# Reading a minibinder's interface with ribosomal protein uL1

Our target was large ribosomal subunit protein uL1, or possibly one domain of it: MVDEKIINAIKKSREDSKRNFKQSFDLAINLKNIDLKKPDNKVKTEVKLPNGLGKETNVGVIVDSLFPQTKDLPNVIVIRKENLENFGKNKKEAKKIAKQSKYFLAEAPLMPMIGKFLGPILAPRNLMPLPIPVNANLKAMIEEKRNVLKIQLRESPTIHVPIGMEDMDDQKIAENADAVIKNVISKLPKGKEQIKNYIVKLTMGKPVKFKL

The starting design was this 93-residue minibinder: SNMRYYYYALDNPGLNPEQRRLLFRVISKQVKKEAAEEKNPRVKRLMLRIMRYVAKEYGLDQAESGLDFDQSDPDLNENDVMEAFKEIEELEQ

Modelled complex:
């Protein structure tokens, strides 16, 4: 059962936030009493959103033997093995593709080449690919990952993630937020006591701060 | 050196244990080639120490890597790894 404070924050964040484009909901989790200089205090985790993000997003796939499976897949940006070196030479094109993709999948044997040619572009953006076996079912792996968020705490004591779109039901957005919050708490050394507060807002809306 | 990007690939929080083990084997094979070609013994040592850090951090089998780790080397922490990248890049100019 989702805490009603989450639902109420979502409802409140909608007030006076109408725009002429569809907005996304963002959740911020502000931490306290955590020394980010200590490696043991770094949060590194992944969470599946039970209701998805409510928008179509592109997935980058870097393939060789799996290339035939890319036909007719929606919302996929394909990079072939033979084109990897060219992206190393053309950073503008590589940045464009990185900007259009939520995450990347790549055949595991290609990962050294990807590190060499795309690492400078993908690594700063936290887009280094997830390896897949060369005999994978590409469609199934893409669908499994479309609704998964990577959460990594680096230098700021704040985690910031999308939790849904404006046209989604408040209950569904709240369930997504709850999944993220529970996942983060489970990775904190002292758990819930290291949470300062939460913020929910629409892209151009006013933030709504709350505690649980 | 590509060590920074190999590290970022292996340190990806989206990896499950099987994916990380697969990737560790693939990248270790490549690191072995690059280390064998590396003329600067300090760079070679740092490359291997970074890979040992990844193996220990994620509970990966060092023997499966095929890398010749010097077990007498002090362990790195994550900040040491970041400094190691800077040192490698400076030595390679």
């Amino acid at each position: 059962m989702v805490d009603e404070k989450i639902i109420n924050a979502i409802k409140k964040s909608r007030e006076d936030s109408k725009r002429n484009f569809k907005q996304s909901f963002d959740l911020a989790i502000n931490l306290k009493n955590i020394d980010l200089k200590k490696p043991d205090n770094k949060v590194k985790t992944e969470v599946k959103l039970p209701n998805g993000l409510g928008k179509e997003t592109n997935v980058g796939v870097i393939v060789d033997s799996l290339f035939p499976q890319t036909k007719d897949l929606p919302n996929v940006i394909v990079i072939r093995k033979e084109n990897l070196e060219n992206f190393g030479k053309n950073k503008k094109e590589a940045k464009k593709i990185a900007k259009q993709s939520k995450y990347f999948l790549a055949e595991a044997p290609l990962m050294p080449m990807i590190g060499k040619f795309l690492g400078p572009i993908l690594a700063p953006r936290n887009l280094m690919p997830l390896p897949i076996p060369v005999n994978a079912n590409l469609k199934a792996m893409i669908e499994e990952k479309r609704n998964v968020l990577k959460i990594q705490l680096r230098e700021s004591p704040t985690i910031h993630v999308p939790i849904g779109m404006e046209d989604m039901d408040d209950q569904k957005i709240a369930e997504n937020a709850d999944a993220v919050i529970k996942n983060v708490i489970s990775k904190l050394p002292k758990g819930k006591e290291q949470i300062k507060n939460y913020i929910v807002k629409l892209t151009m809306g006013k933030p709504v701060k709350f505690k649980l | 050196s590509n060590m920074r990007y190999y590290y970022y690939a292996l340190d990806n929080p989206g990896l499950n244990p099987e994916q990380r083990r697969l990737l560790f084997r693939v990248i270790s094979k490549q690191v072995k080639k690059e280390a064998a070609e590396e003329k600067n013994p300090r760079v070679k040592r740092l490359m291997l120490r970074i890979m040992r850090y990844v193996a220990k951090e994620y509970g990966l089998d060092q023997a499966e890597s095929g890398l010749d780790f010097d077990q007498s080397d002090p362990d790195l922490n994550e900040n040491d790894v970041m400094e190691a990248f800077k040192e490698i890049e400076e030595l390679e100019q």

Let's begin with the site. The binder's first two helices lay against a largely nonpolar, helical stretch of the target, from A108 to A123. The loop between them reached the target's M128, L130, P131 and K44, and the binder's fourth helix came near target K42.

Every structure and every change in binding here was predicted, not measured. Each mutant was compared with the parent sequence, meaning the best design up to that point.

## Around helices 1, 2 and 4

We start with N79→D, in the binder's fourth helix, where the asparagine had no stable contact with the target. The predicted interface was about as good as that of the parent sequence, which stayed in place. The aspartate found no partner either. The salt bridges from binder D11 to target K44 and from binder E78 to target K42 disappeared, suggesting that neither mattered much.

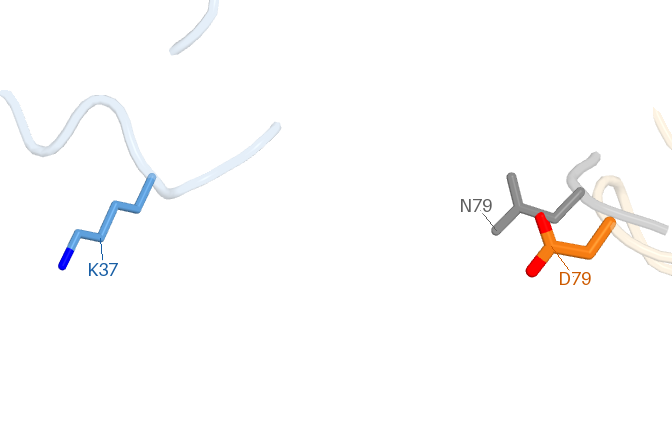
N79→D near target K37, with the old side chain in gray, the new one in orange and target residues in blue. The close-ups each come from a single predicted structure, whose polar contacts are dashed; some don't hold up in repeat predictions, and the text doesn't count them.

Next came Q19→I, in helix 2. The glutamine had rested against target P131 and hydrogen-bonded to its backbone. Predicted binding came out far weaker than for the parent sequence. Isoleucine still touched P131 but could not make the hydrogen bond. Contacts shifted elsewhere too, with binder V26 leaving target A108. Perhaps a side chain that branches so near the backbone fitted this spot poorly.

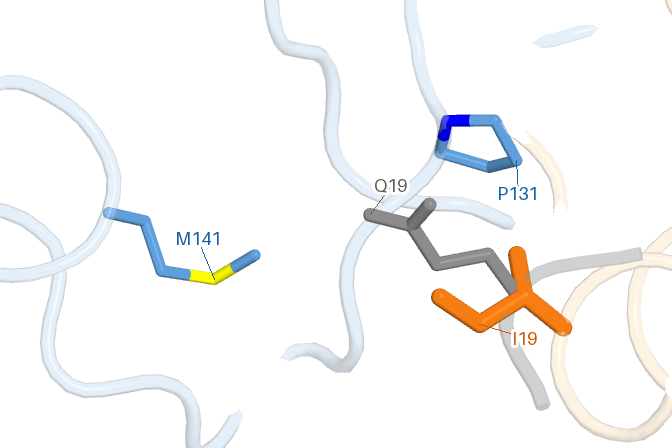
Q19→I with target P131 and M141.

Y6→I, in helix 1, replaced a tyrosine that lay against target P112. The modelled interaction suffered. Isoleucine made no lasting contact, probably because it lacked the reach and flat face that let an aromatic ring settle on a proline.

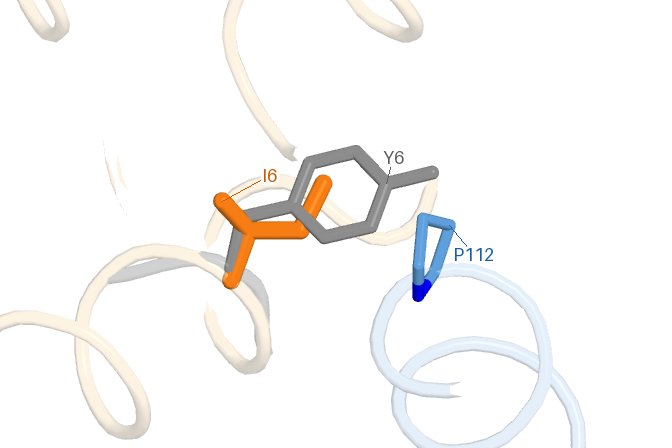
Y6→I with target P112.

E78→M removed the binder glutamate that paired with target K42. Basically, this left predicted binding where it was, and the mutation was not kept. Methionine found nothing to hold. Exposed salt bridges often contribute little, since water serves both charges well, and that may have been the case here.

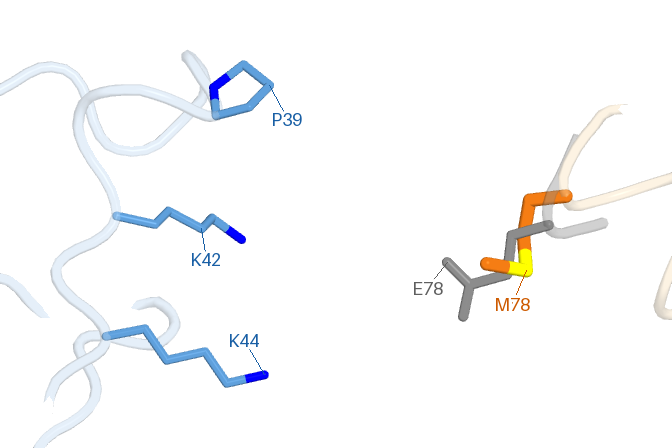
E78→M with target P39, K42 and K44.

## The loop and its neighbors

L15→F + E78→I changed that same glutamate along with a loop leucine that sat against target L130 and P131. The mutant was predicted to hold the target far less firmly. It could not be placed with confidence, so there were no new contacts to read. Since position 78 had tolerated methionine, crowding by the phenylalanine is my suspicion, but neither mutation was tested alone.

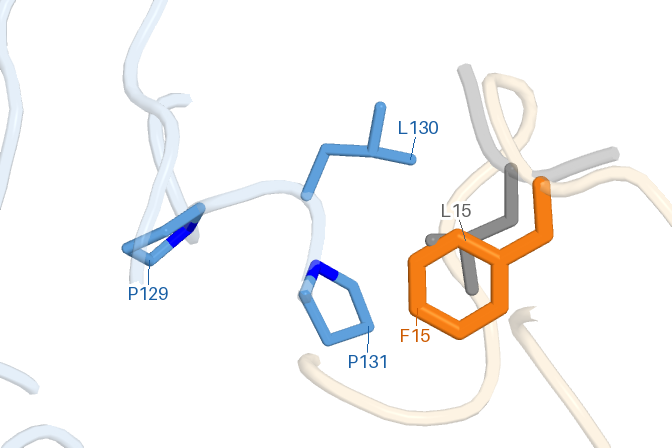
L15→F with target P129, L130 and P131.

Now consider A9→Y + D11→Q. The alanine, in helix 1, had only grazed target M111 and M128, while the aspartate formed the salt bridge to target K44. The predicted interface was worse than that of the parent sequence. Glutamine lost touch with K44. Tyrosine pressed against target M111, G115 and M128 and hydrogen-bonded to the backbone of the first two. Meanwhile, binder Y5, Y8 and N12 lost their respective contacts with target P120, A123 and M128. The ring may have nudged helix 1 out of place, though the two mutations cannot be separated here.

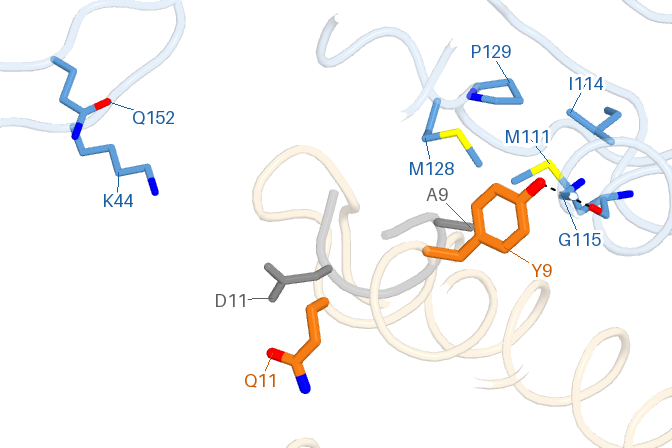
A9→Y + D11→Q with target residues including K44, M111, G115 and M128.

D11→E lengthened the binder's partner for target K44 while preserving its charge. Computed binding came out about equal, and the parent sequence stayed. The glutamate only brushed K44, another sign that this salt bridge was dispensable.

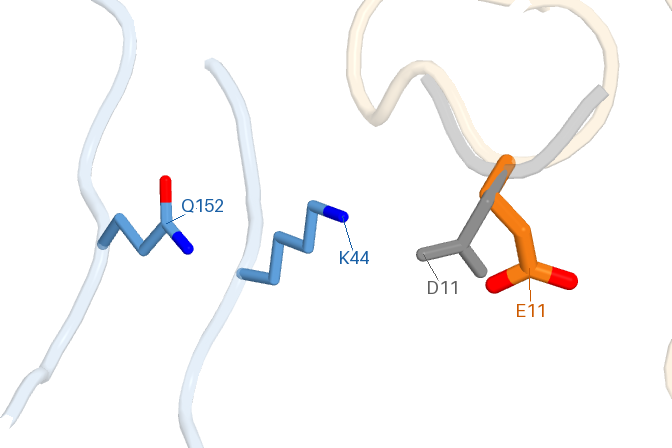
D11→E with target K44 and Q152.

A9→M returned to the alanine that just reached target M111 and M128. The predicted interaction benefited, and this mutant became the parent sequence. Methionine nestled against target M111, I114 and M128. A flexible, nonpolar side chain could plausibly fill the space among them without pushing its neighbors away. In this design, binder E78 paired with target K44 instead of K42.

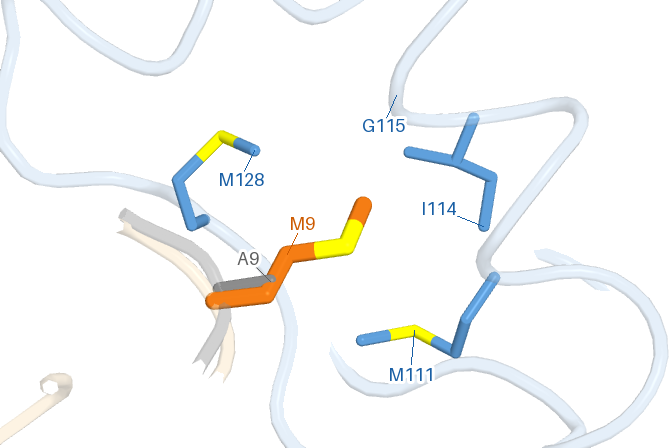
A9→M with target M111, I114, G115 and M128.

N12→D changed a loop asparagine that hydrogen-bonded to the backbone of target M128. Predicted binding essentially went nowhere, so the asparagine stayed. Aspartate gave up that bond, touched target L130 and formed a salt bridge with target K150, but it also sat near the negative charge of target E46. The gains and losses may have cancelled.

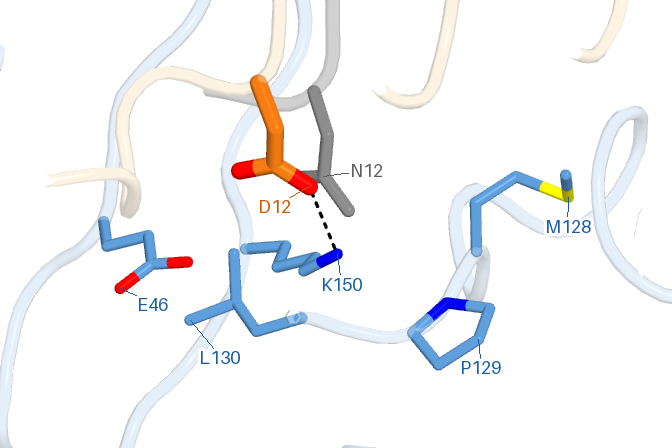
N12→D with target E46, M128, P129, L130 and K150.

## Across the helical face and its edges

Q30→A + E78→T shortened two binder side chains: the glutamine touching target P112 and the glutamate paired with target K44. In the model, the mutant held the target about as firmly as the parent sequence, and it was set aside. Alanine still reached P112, while threonine had no steady partner. Apparently neither long side chain was essential.

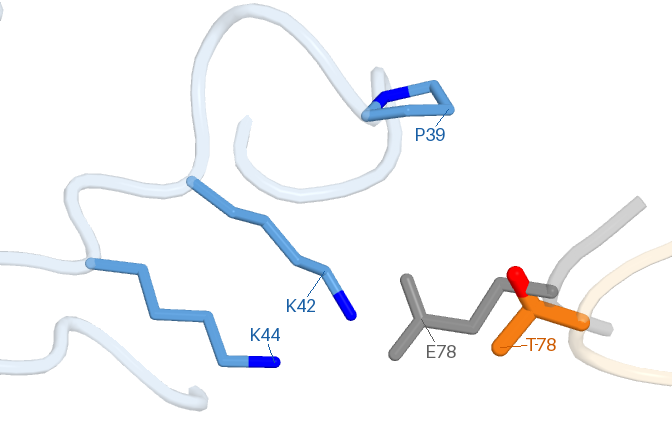
E78→T with target P39, K42 and K44.

M9→R put a positive charge where the binder's methionine met target M111, I114 and M128. The predicted interface was far worse than that of the parent sequence, and no reliable pose emerged. Arginine is long and flexible too, but burying its charge among nonpolar side chains would likely be costly.

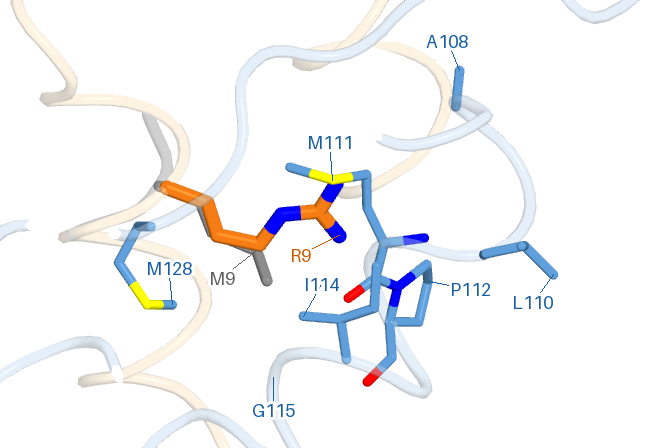
M9→R laid onto the earlier design's pose, with target residues including M111, I114 and M128.

F85→I altered a helix 4 residue that made no consistent contact with the target. Predicted binding came out about the same, and the phenylalanine was retained. Isoleucine stayed clear of the target as well. Binder D11 and E78 both lost their salt bridges to target K44, again at no evident cost.

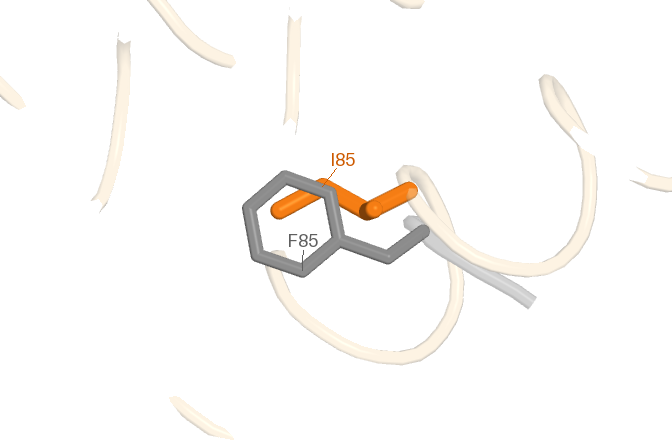
F85→I, with no target residue close enough to be drawn.

G14→K added a side chain to a loop position that had lightly touched target E46, L130 and K145. The modelled interaction was largely unaffected, and the glycine remained. Lysine hydrogen-bonded to the backbone of target N126, and binder M9 gained a contact with target G115, but binder D11, P13 and E78 all let go of target K44. The loop seems to have traded one set of contacts for another.

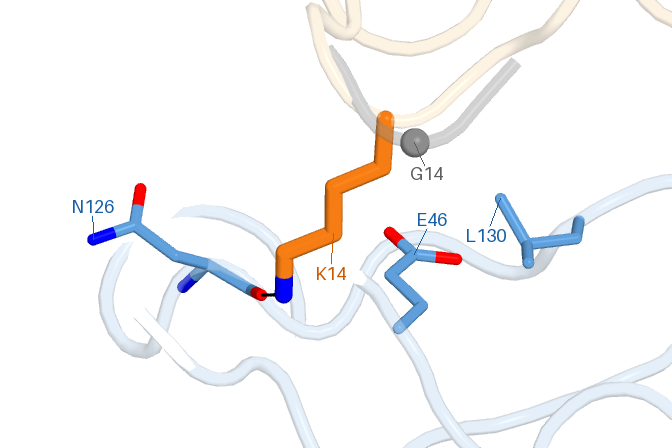
G14→K with target E46, N126 and L130.

## Beside the target's prolines and methionines

Y6→W + L23→Y enlarged two binder residues, the tyrosine on target P112 and the leucine on target M111 and P131. Together they pushed predicted binding sharply downward. Yet tryptophan still lay on P112 and hydrogen-bonded to its backbone. The new tyrosine touched target A108, M111, L130 and P131 and hydrogen-bonded to the backbone of P129. These contacts do not explain the loss. One or both rings may simply have been too bulky.

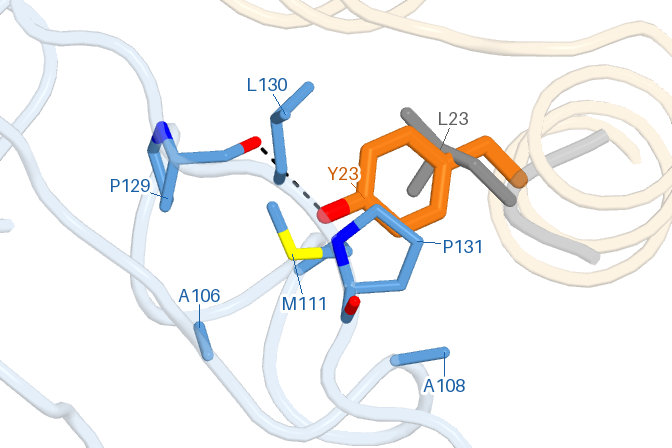
L23→Y with target A106, A108, M111, P129, L130 and P131.

Then came Q19→L + Y58→W. In the parent sequence, the glutamine now only rested against target P131, and the helix 3 tyrosine had no stable target contact. The mutant was predicted to hold the target more firmly, and it became the parent sequence with both mutations. Leucine settled against target L130, while tryptophan remained off the interface. Binder D11 gained a backbone hydrogen bond to target K44, and binder N12 and E78 lost their bonds to target M128 and K44, respectively.

Why might leucine have fared differently from isoleucine? It branches farther from the backbone, suits a helix better and reached a different partner. But M9 and W58 were also present this time, so we cannot credit leucine alone.

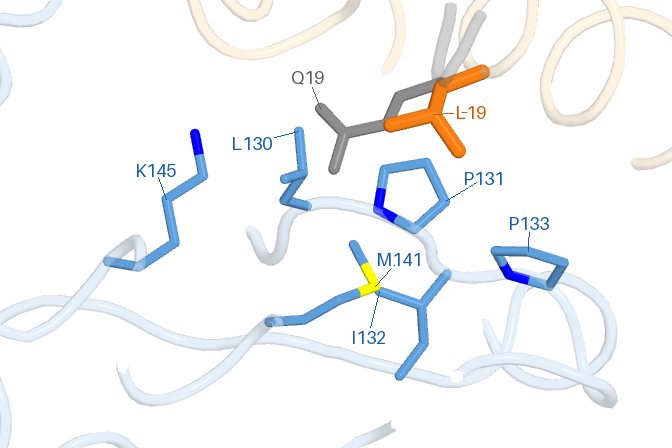
Q19→L with target residues including L130, P131, I132 and P133.

M9→Y + D11→E replaced the methionine lying among target M111, I114 and M128, and the aspartate that held target K44 by packing, a salt bridge and a backbone hydrogen bond. The predicted interface was far worse than that of the parent sequence. Tyrosine hydrogen-bonded to the backbone of target M111 and G115 and touched M111, M128 and P129, but missed I114. Glutamate kept only the packing against K44, and binder P13 lost that lysine. D11→E alone had been neutral in an earlier background, so I suspect the rigid, polar-tipped tyrosine, though the pairing leaves room for doubt.

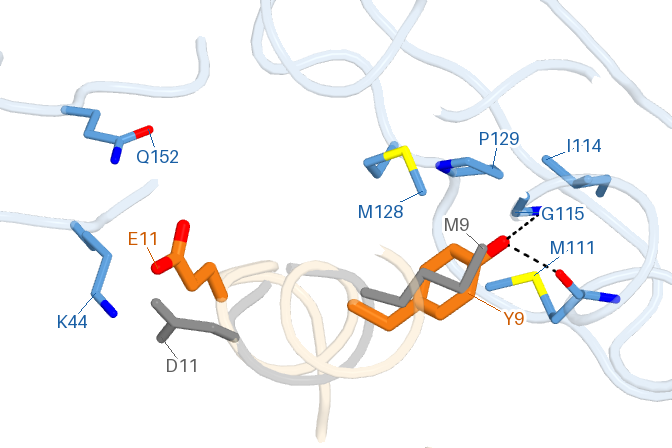
M9→Y + D11→E with target residues including K44, M111, I114, G115 and M128.

## The whole interface

The best design overall carried A9→M + Q19→L + Y58→W. It had a confidently modelled interface and was predicted to bind far better than the starting design.

Here is its sequence: SNMRYYYYMLDNPGLNPELRRLLFRVISKQVKKEAAEEKNPRVKRLMLRIMRYVAKEWGLDQAESGLDFDQSDPDLNENDVMEAFKEIEELEQ

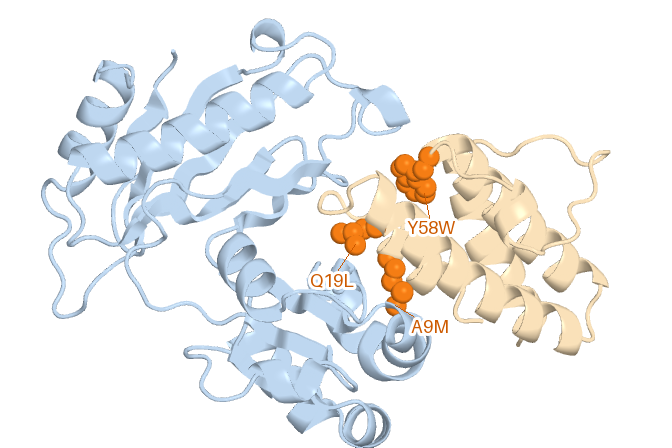
The final complex, with the target in pale blue, the binder in pale orange and the side chains that differ from the start as orange spheres.

So what does this target want? The predictions favored well-fitted nonpolar contact from the binder's first two helices and their connecting loop. The clearest case was binder position 9, where methionine suited target M111, I114 and M128. At binder position 6, tyrosine on target P112 was preferred to isoleucine. The best design also placed leucines at 15, 19 and 23, which together covered target M111, L130 and P131, although the evidence for each leucine came from paired mutations. Binder Y5, Y8, L22 and V26 extended the contact surface but were never varied.

The predictions argued against arginine at binder position 9 and isoleucine at 6 or 19. Less directly, they discouraged aromatic rings at 9, 15 and 23 and tryptophan at 6. Rearranging salt bridges around binder positions 11, 12 and 78 brought no predicted gain, and extra hydrogen bonds did not rescue the bulkier mutants. What the predictions favored was filling the target's nonpolar surface with side chains of a matching size and shape.